Client: A tyrosine in one of the target's strands lies against my binder's tail. The target is an HTH asnC-type domain-containing protein from bacteria, and the binder is a 90-residue minibinder.

Target: MIKLDHRDIEILRVLAREGRVSKAVLAEKINLSATPAWERLKKLEKHGLVTRYCAEFNLRKLGPHVTLFVAAELTDHTAASFQRFERALERHDEVVGCWALGGGFDYLLHIITRDIEAYQTLIDTMLDARIGIARYFTYIVTKQVKGPSAPPFALLAGQSD

Starting binder: SRPKHQIIVVFTSPDGSEEAIVTIVQDEDGEIELLVLGPDGEVKVRTLPADPDRNIAKMSKDEIGDLAKELLPDDLKDWTPKVFPQKNEN

A model of the two together, with the target as the first chain:
């Protein structure tokens, strides 16, 4: 397990907020000279704590959309049934996230579609493919109250700020 | 309590320019919650107590639309519903 100090935590916060930055920008934001700042970043990348750099998007600029979370319960709770369901999700670009859950429901799906009609077509397609959904409940996101946020790096590293 | 039945209804304004999304959930105790997301992003919630004679899974599309209009007459009066049924196995 890599040991992180408060400077390493600040690097992670800068990356989470700003993405890929130059040596000079990183050094300024964490109050180090460029070479030590860059060496710390390279260690974090080499360790695999920093995996890749991705953009964040404002989807409202692409026109209207709906964001939904679907709680799904499978008919059978076997490894084969879970694997079949999980593989089937790869066919649907509208499913942008999925988490296996303990208790109550088996999965939580994160879905983005143009509108409710498109969502209904998607869910009907999945049900018709008989991938094992016994029950599902749809939660329409009415407002994004918080996020996306940087992970709580200090808490996870066991540090007080 | 835990949800038992769910229906989504999209209401279109009389001139066709606006949509409201309505989610109707009946829980295991029989209580109904209706949530309306308006075209401007405003949210309204209405509840009905349990009624042993009411099961939203057995109501027709017209009855579902009328229920929403009864609970939100100022918002949905003269709006046209499109009901999206839930295909749960229960």
């Amino acid at each position: 397990m890599i040991k992180l100090d408060h400077r390493d935590i600040e690097i992670l916060r800068v990356l989470a907020r700003e993405g890929r930055v130059s040596k000079a920008v990183l050094a300024e934001k964490i109050n180090l000279s460029a070479t030590p700042a860059w060496e710390r970043l390279k260690k974090l990348e080499k360790h695999g704590l920093v995996t890749r750099y991705c953009a964040e998007f404002n989807l409202r600029k692409l026109g209207p959309h709906v964001t939904l979370f679907v709680a799904a319960e499978l008919t059978d709770h076997t490894a084969a049934s879970f694997q079949r369901f999980e593989r089937a999700l790869e066919r649907h670009d509208e499913v942008v996230g999925c988490w296996a859950l303990g208790g109550g429901f088996d999965y939580l799906l994160h879905i983005i579609t143009r509108d409710i009609e498109a969502y209904q077509t998607l869910i009907d397609t999945m049900l018709d493919a008989r991938i094992g959904i016994a029950r599902y409940f749809t939660y329409i996101v009415t407002k994004q109250v918080k996020g996306p946020s940087a992970p709580p790096f200090a808490l996870l590293a066991g540090q007080s700020d | 309590s835990r949800p038992k039945h769910q229906i989504i209804v999209v209401f279109t304004s009389p001139d066709g320019s606006e949509e409201a999304i309505v989610t109707i959930v009946q829980d295991e105790d029989g209580e109904i919650e209706l949530l309306v997301l308006g075209p401007d992003g405003e949210v309204k919630v209405r509840t009905l107590p349990a009624d042993p004679d009411r099961n939203i899974a057995k109501m027709s599309k017209d009855e579902i639309g009328d229920l929403a209009k009864e609970l939100l007459p100022d918002d949905l009066k003269d709006w046209t519903p499109k009901v999206f049924p839930q295909k749960n196995e229960n």

Consultant: That is Y136, on a strand beside the helix carrying I116, Q120 and D124. All structures and binding effects here are computed, not measured. Changes are always in the binder, and residues numbered above 90 are the target's.

Client: Is P3A/E89P likely to gain or lose affinity?

Consultant: It is predicted to lose affinity. In the opening loop, alanine only grazes F137, where P3 packs. In the tail, P89 still rests on A134 but loses the backbone hydrogen bond to it; proline has no amide hydrogen to donate. Either loss could matter.

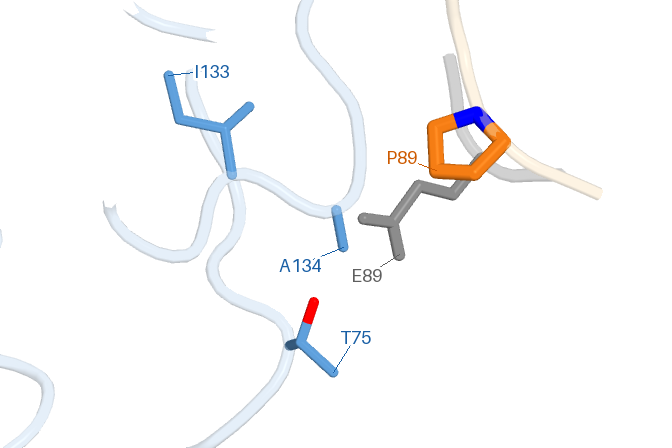
E89P near target T75, I133 and A134, with the old side chain gray, the new one orange and target residues blue. Each close-up shows one of several predicted models, with close polar atoms joined by dashes; a bond that most other predictions lack is treated as absent in the text.

Client: How does L35A compare with the starting design, our incumbent?

Consultant: It is predicted to bind comparably. L35, on the third strand, only brushes T142, so alanine gives up little. The incumbent stays.

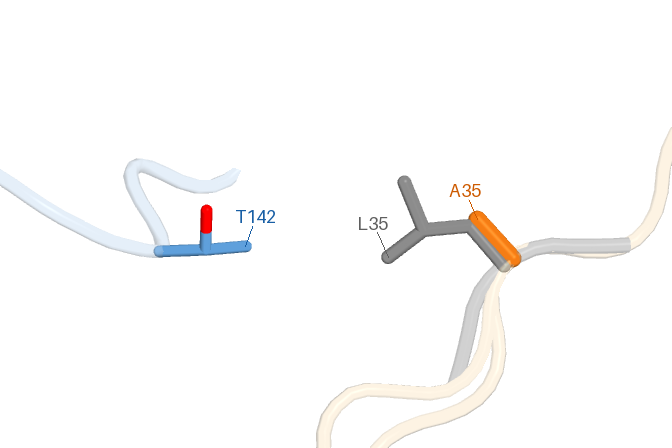
L35A near target T142.

Client: Does Q6H/P85I damage the interface?

Consultant: Yes, predicted binding suffers badly. Q6, on the first strand, lies against F137 and T138 and hydrogen-bonds to the T138 backbone, while P85, on the fifth, skims Q120. Histidine may be unable to replace that bond, but the variant has no reliable pose to show it.

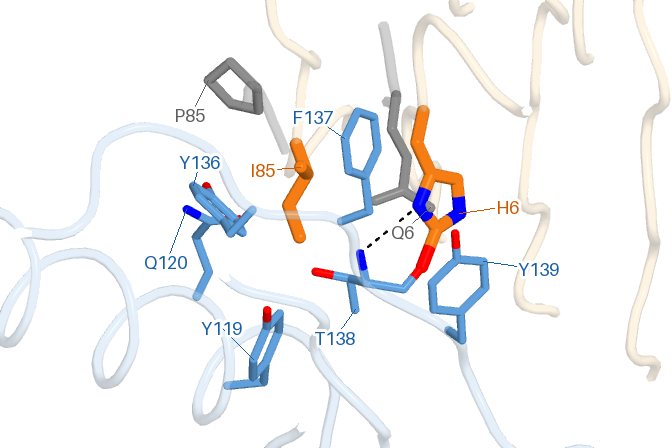
Q6H/P85I near target Q120, F137 and T138.

Client: Does P3F/F84K reduce affinity?

Consultant: Yes, sharply in the prediction, and the binder's placement becomes uncertain. F84, on the fifth strand, covers I116, E117 and Q120, and charged lysine is plausibly a poor substitute for its ring. Crowding near F137 by the larger F3 could also contribute.

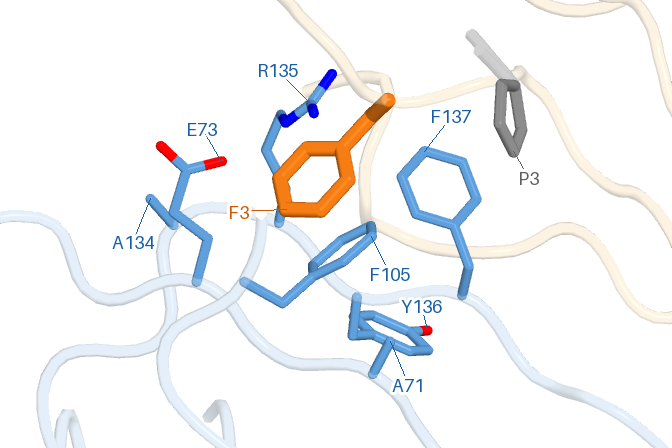
P3F, with the variant laid onto the earlier pose, near target R135, Y136 and F137.

Client: Does F84Y give better affinity than the incumbent?

Consultant: Yes, better predicted affinity, and it becomes the incumbent. Tyrosine stays against I116 and Q120 but leaves E117. Binder Q86 gains a hydrogen bond to Q120, while N88 stops packing against Y136. Keeping the ring and adding a hydroxyl may suit this partly polar patch.

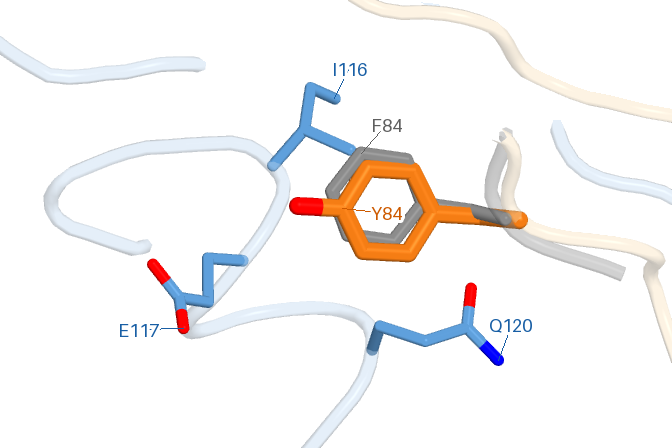
F84Y near target I116, E117 and Q120.

Client: Is it correct that P85S/E89F outperforms the incumbent?

Consultant: No, it is predicted to underperform. Serine skims Q120 much as proline does, and F89 trades packing on A134 for a glancing contact with R135. The new ring finds little to cover, and losing proline may loosen the strand.

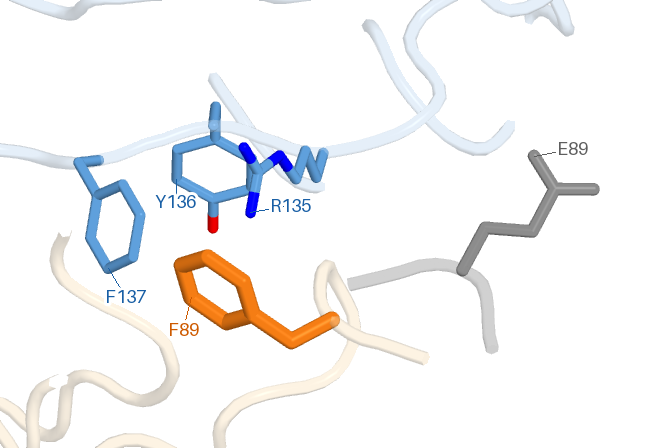
E89F, with the old binder laid onto the new pose, near target R135, Y136 and F137.

Client: Is K87P/N88W likely to gain or lose affinity?

Consultant: A large loss is predicted. Position 87 gives up its salt bridge to D124, and both tail residues lose hydrogen bonds with Y136. Both new side chains lie against Y136, and tryptophan also reaches F137, so nonpolar contact seems a poor replacement for the tail's polar bonds.

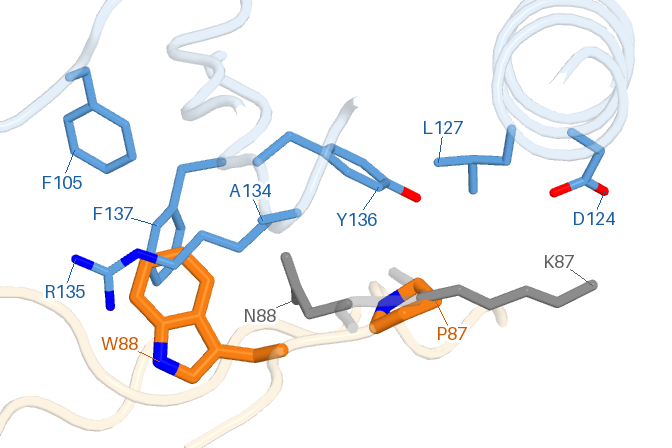
K87P/N88W near target D124, Y136 and F137.

Client: Following D40Q/T47S/K87E/E89R, how does the binder compare?

Consultant: It is predicted to bind better, so all four changes carry forward. Positions 40, in a loop, and 47, on the fourth strand, make no lasting target contact before or after. E87 loses the D124 salt bridge and Y136 hydrogen bond, and R89 leaves A134. However, binder N88 now packs against L127 and hydrogen-bonds to the backbone of I133 instead of Y136. That rearrangement may explain the gain, though no single change can be credited.

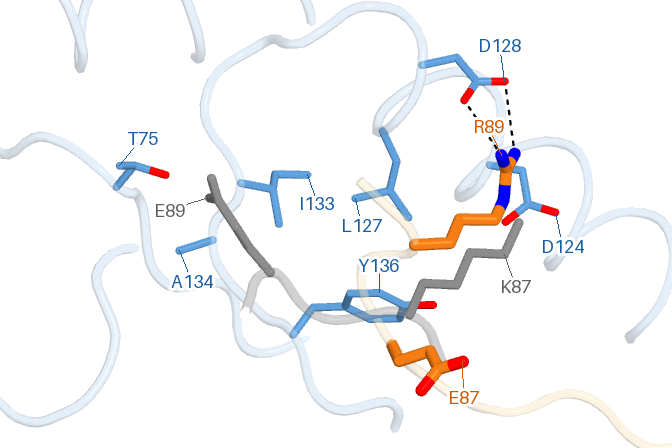
K87E/E89R near target D124, L127, A134 and Y136.

Client: Does V45T damage the interface?

Consultant: No, predicted binding holds, and the incumbent stays. Neither side chain at this fourth-strand position engages the target. Binder I8 loses contact with I140, and E19 nears the like-charged D115, without evident net cost.

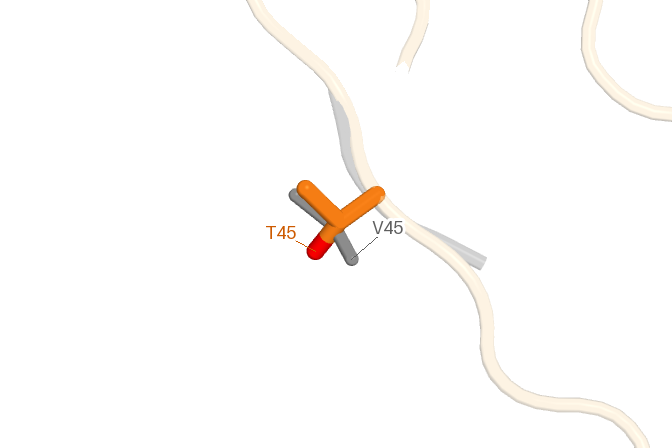
V45T, with no target residue close enough to draw.

Client: Does T23S/N90R reduce affinity?

Consultant: No, it raises predicted affinity, making this the incumbent. N90 has no steady partner, whereas arginine forms salt bridges with D124 and D128 and packs against L127 and D128. A long, positive side chain suits that acidic helix face and probably drives the gain, although it is not tested alone. S23, on the second strand, loses a faint contact with I140. Binder I8 and L37 stop packing on I140 and T142 respectively, and E19 approaches D115.

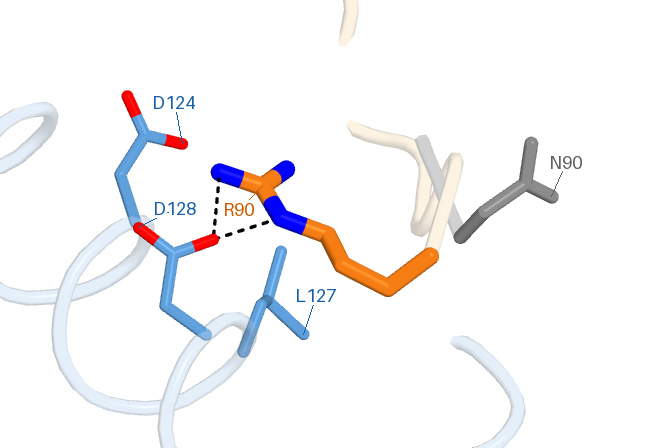
N90R near target D124, L127 and D128.

Client: Does I8Y/L37F/N88D/R90L give better affinity?

Consultant: No, far poorer predicted affinity, with no trustworthy pose. Leucine cannot make R90's salt bridges, and D88 puts a negative charge near the acidic helix. Larger rings at strand positions 8 and 37 might also crowd T138, I140 and T142. The causes cannot be separated.

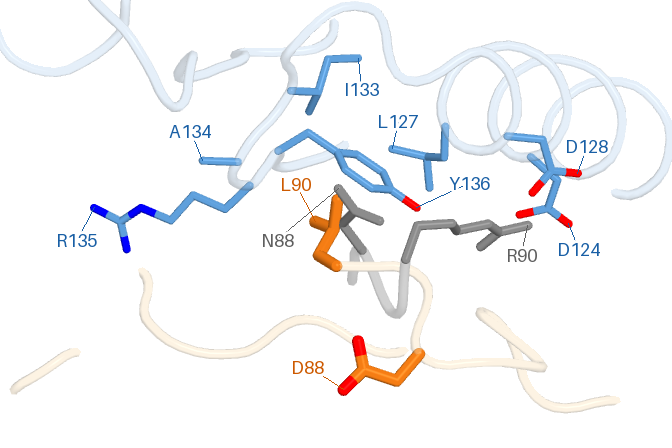
N88D/R90L, with the variant laid onto the earlier pose, near target D124, L127, D128 and I133.

Client: Is it correct that R2Q/K4G/P85E/R90A outperforms the incumbent?

Consultant: No, it is predicted to fall far short. A90 loses both salt bridges and merely grazes L127 and R130, the clearest loss of contact. Q2 drops a faint contact with G104, while positions 4 and 85 keep their light contacts. Glycine could also destabilize the first strand.

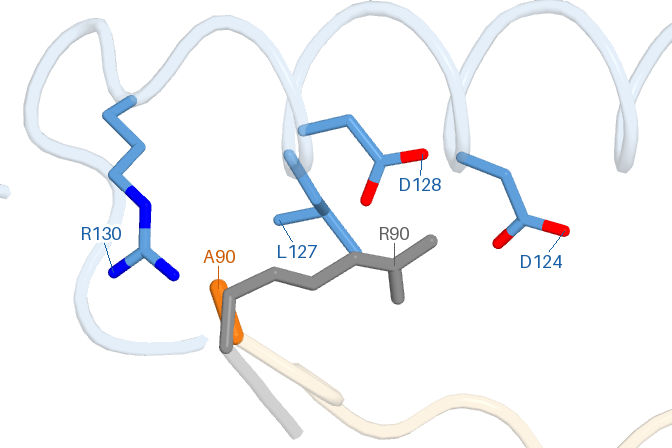
R90A near target D124, L127, D128 and R130.

Client: Is P3W/H5V/I21Y/L35Y likely to gain or lose affinity?

Consultant: It is predicted to lose a great deal. W3 spreads beyond F137 to F105, R135, Y136 and the target's A71 and E73, hydrogen-bonding to the last. Y21, on the second strand, keeps I116, while V5 and Y35 lose only marginal contacts. The contacts do not explain this result: a broader footprint need not be better.

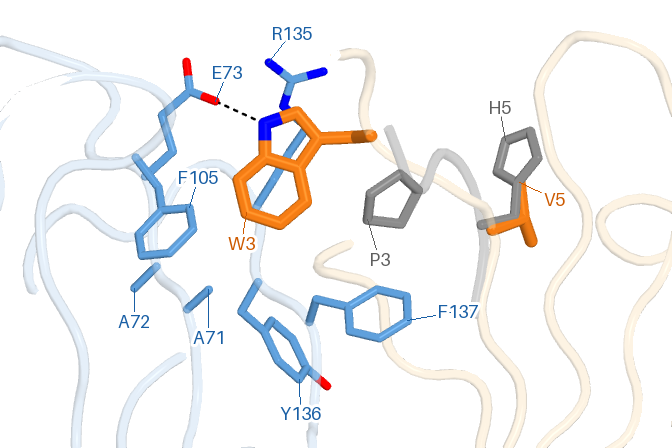
P3W/H5V near target E73, F105 and F137.

Client: Following K4T/V10M/I21M/L35T, how does the binder compare?

Consultant: It is predicted to bind much worse. M10 stays on I116, but M21 shifts from I116 to I140. T4 only grazes R135 and F137, and T35 leaves T142. Flexible methionines may fit around I116 less snugly than the branched valine and isoleucine, which also favor strands.

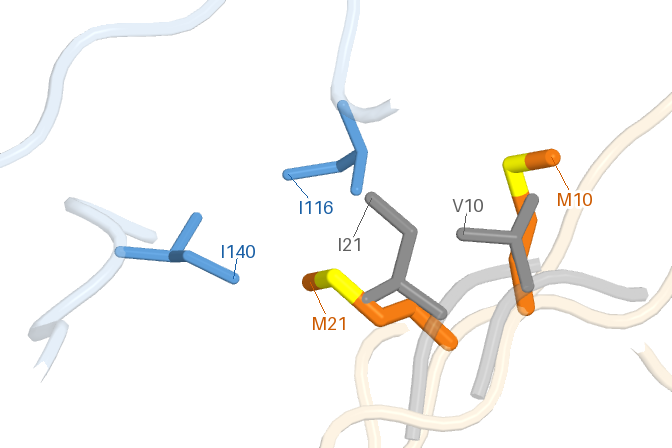
V10M/I21M near target I116 and I140.

Client: Does R2H/K4V damage the interface?

Consultant: No, binding is expected to hold, and the incumbent stays. Histidine loses a faint contact with G104, and valine brushes F137 as lysine does. Neither positive charge appears essential.

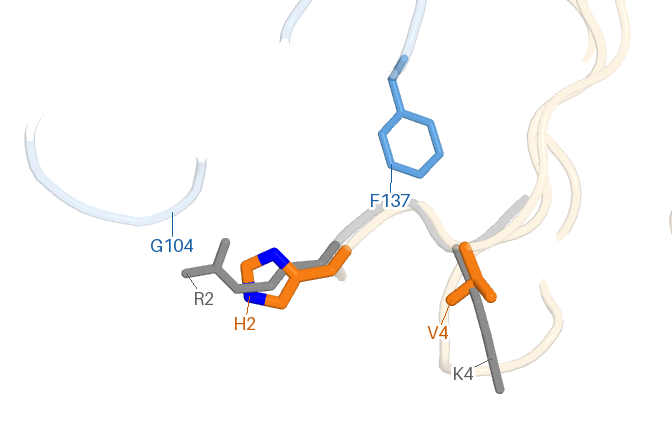
R2H/K4V near target G104 and F137.

Client: Does Y84L/Q86F reduce affinity?

Consultant: Yes, greatly in the prediction, leaving no dependable pose. Leucine removes the ring over I116 and Q120. Phenylalanine cannot make the side-chain hydrogen bonds available to Q86, which links Q120 and T138 while resting on Y136. Either could be responsible.

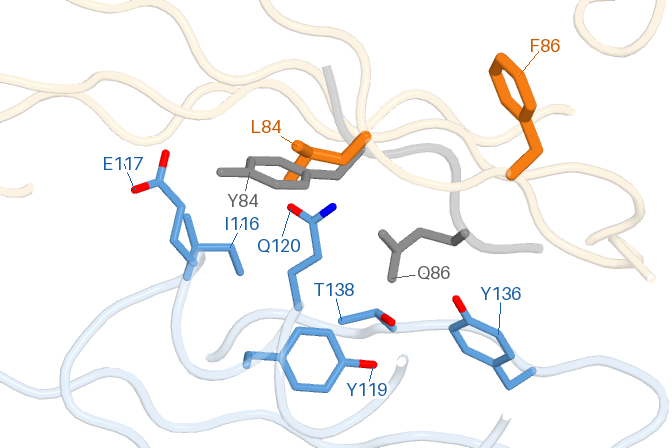
Y84L/Q86F near target I116, Q120, Y136 and T138.

Client: Does I8N/S23D give better affinity?

Consultant: No, poorer predicted affinity. Asparagine replaces I8's packing on T138 with glancing contacts, and D23 only just reaches T138. Binder E19 gains contacts with D115 and I116, but Y84 loses I116. Polar groups probably suit this largely nonpolar stretch less well.

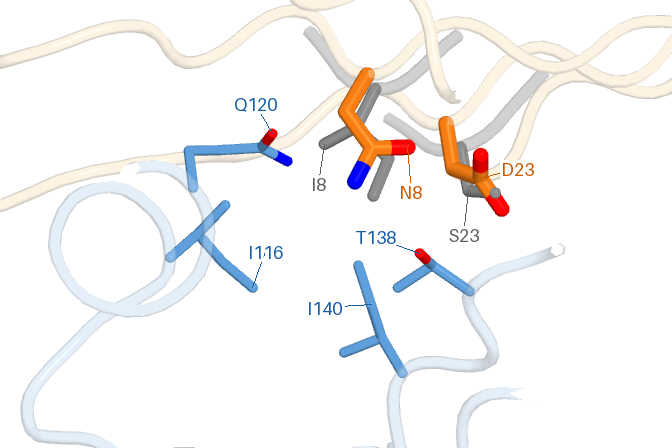
I8N/S23D near target I116, Q120, T138 and I140.

Client: Which design is best overall?

Consultant: The one carrying T23S/D40Q/T47S/F84Y/K87E/E89R/N90R. Its modelled interface is confident, and it is predicted to bind far better than the start.

Final binder: SRPKHQIIVVFTSPDGSEEAIVSIVQDEDGEIELLVLGPQGEVKVRSLPADPDRNIAKMSKDEIGDLAKELLPDDLKDWTPKVYPQENRR

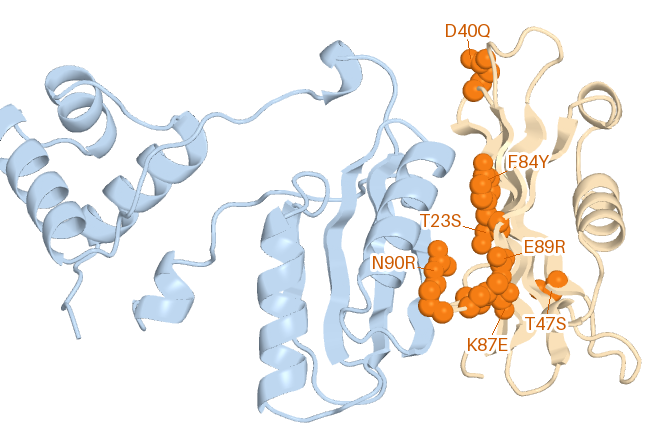
The final complex, with the target pale blue, the binder pale orange and side chains that differ from the start as orange spheres.

Client: What does this target want from a binder?

Consultant: The predictions favor branched nonpolar side chains at binder positions 8, 10 and 21, against T138 and I116, and an aromatic at 84, preferably tyrosine, over I116 and Q120. Around these they favor hydrogen bonders: Q6 to the T138 backbone, Q86 to Q120 and T138, and N88 to the I133 backbone. Arginine at 90 suits D124 and D128. The best design also keeps P3 on F137, V43 on T142 and K82 paired with E117.

Positions 2, 4, 35 and 45 tolerate some substitution. The predictions discourage large rings at 3, 86 or 88, methionines at 10 and 21, polar residues in place of I8, and removing the charge at 90. These warnings all come from combined changes, so each is provisional.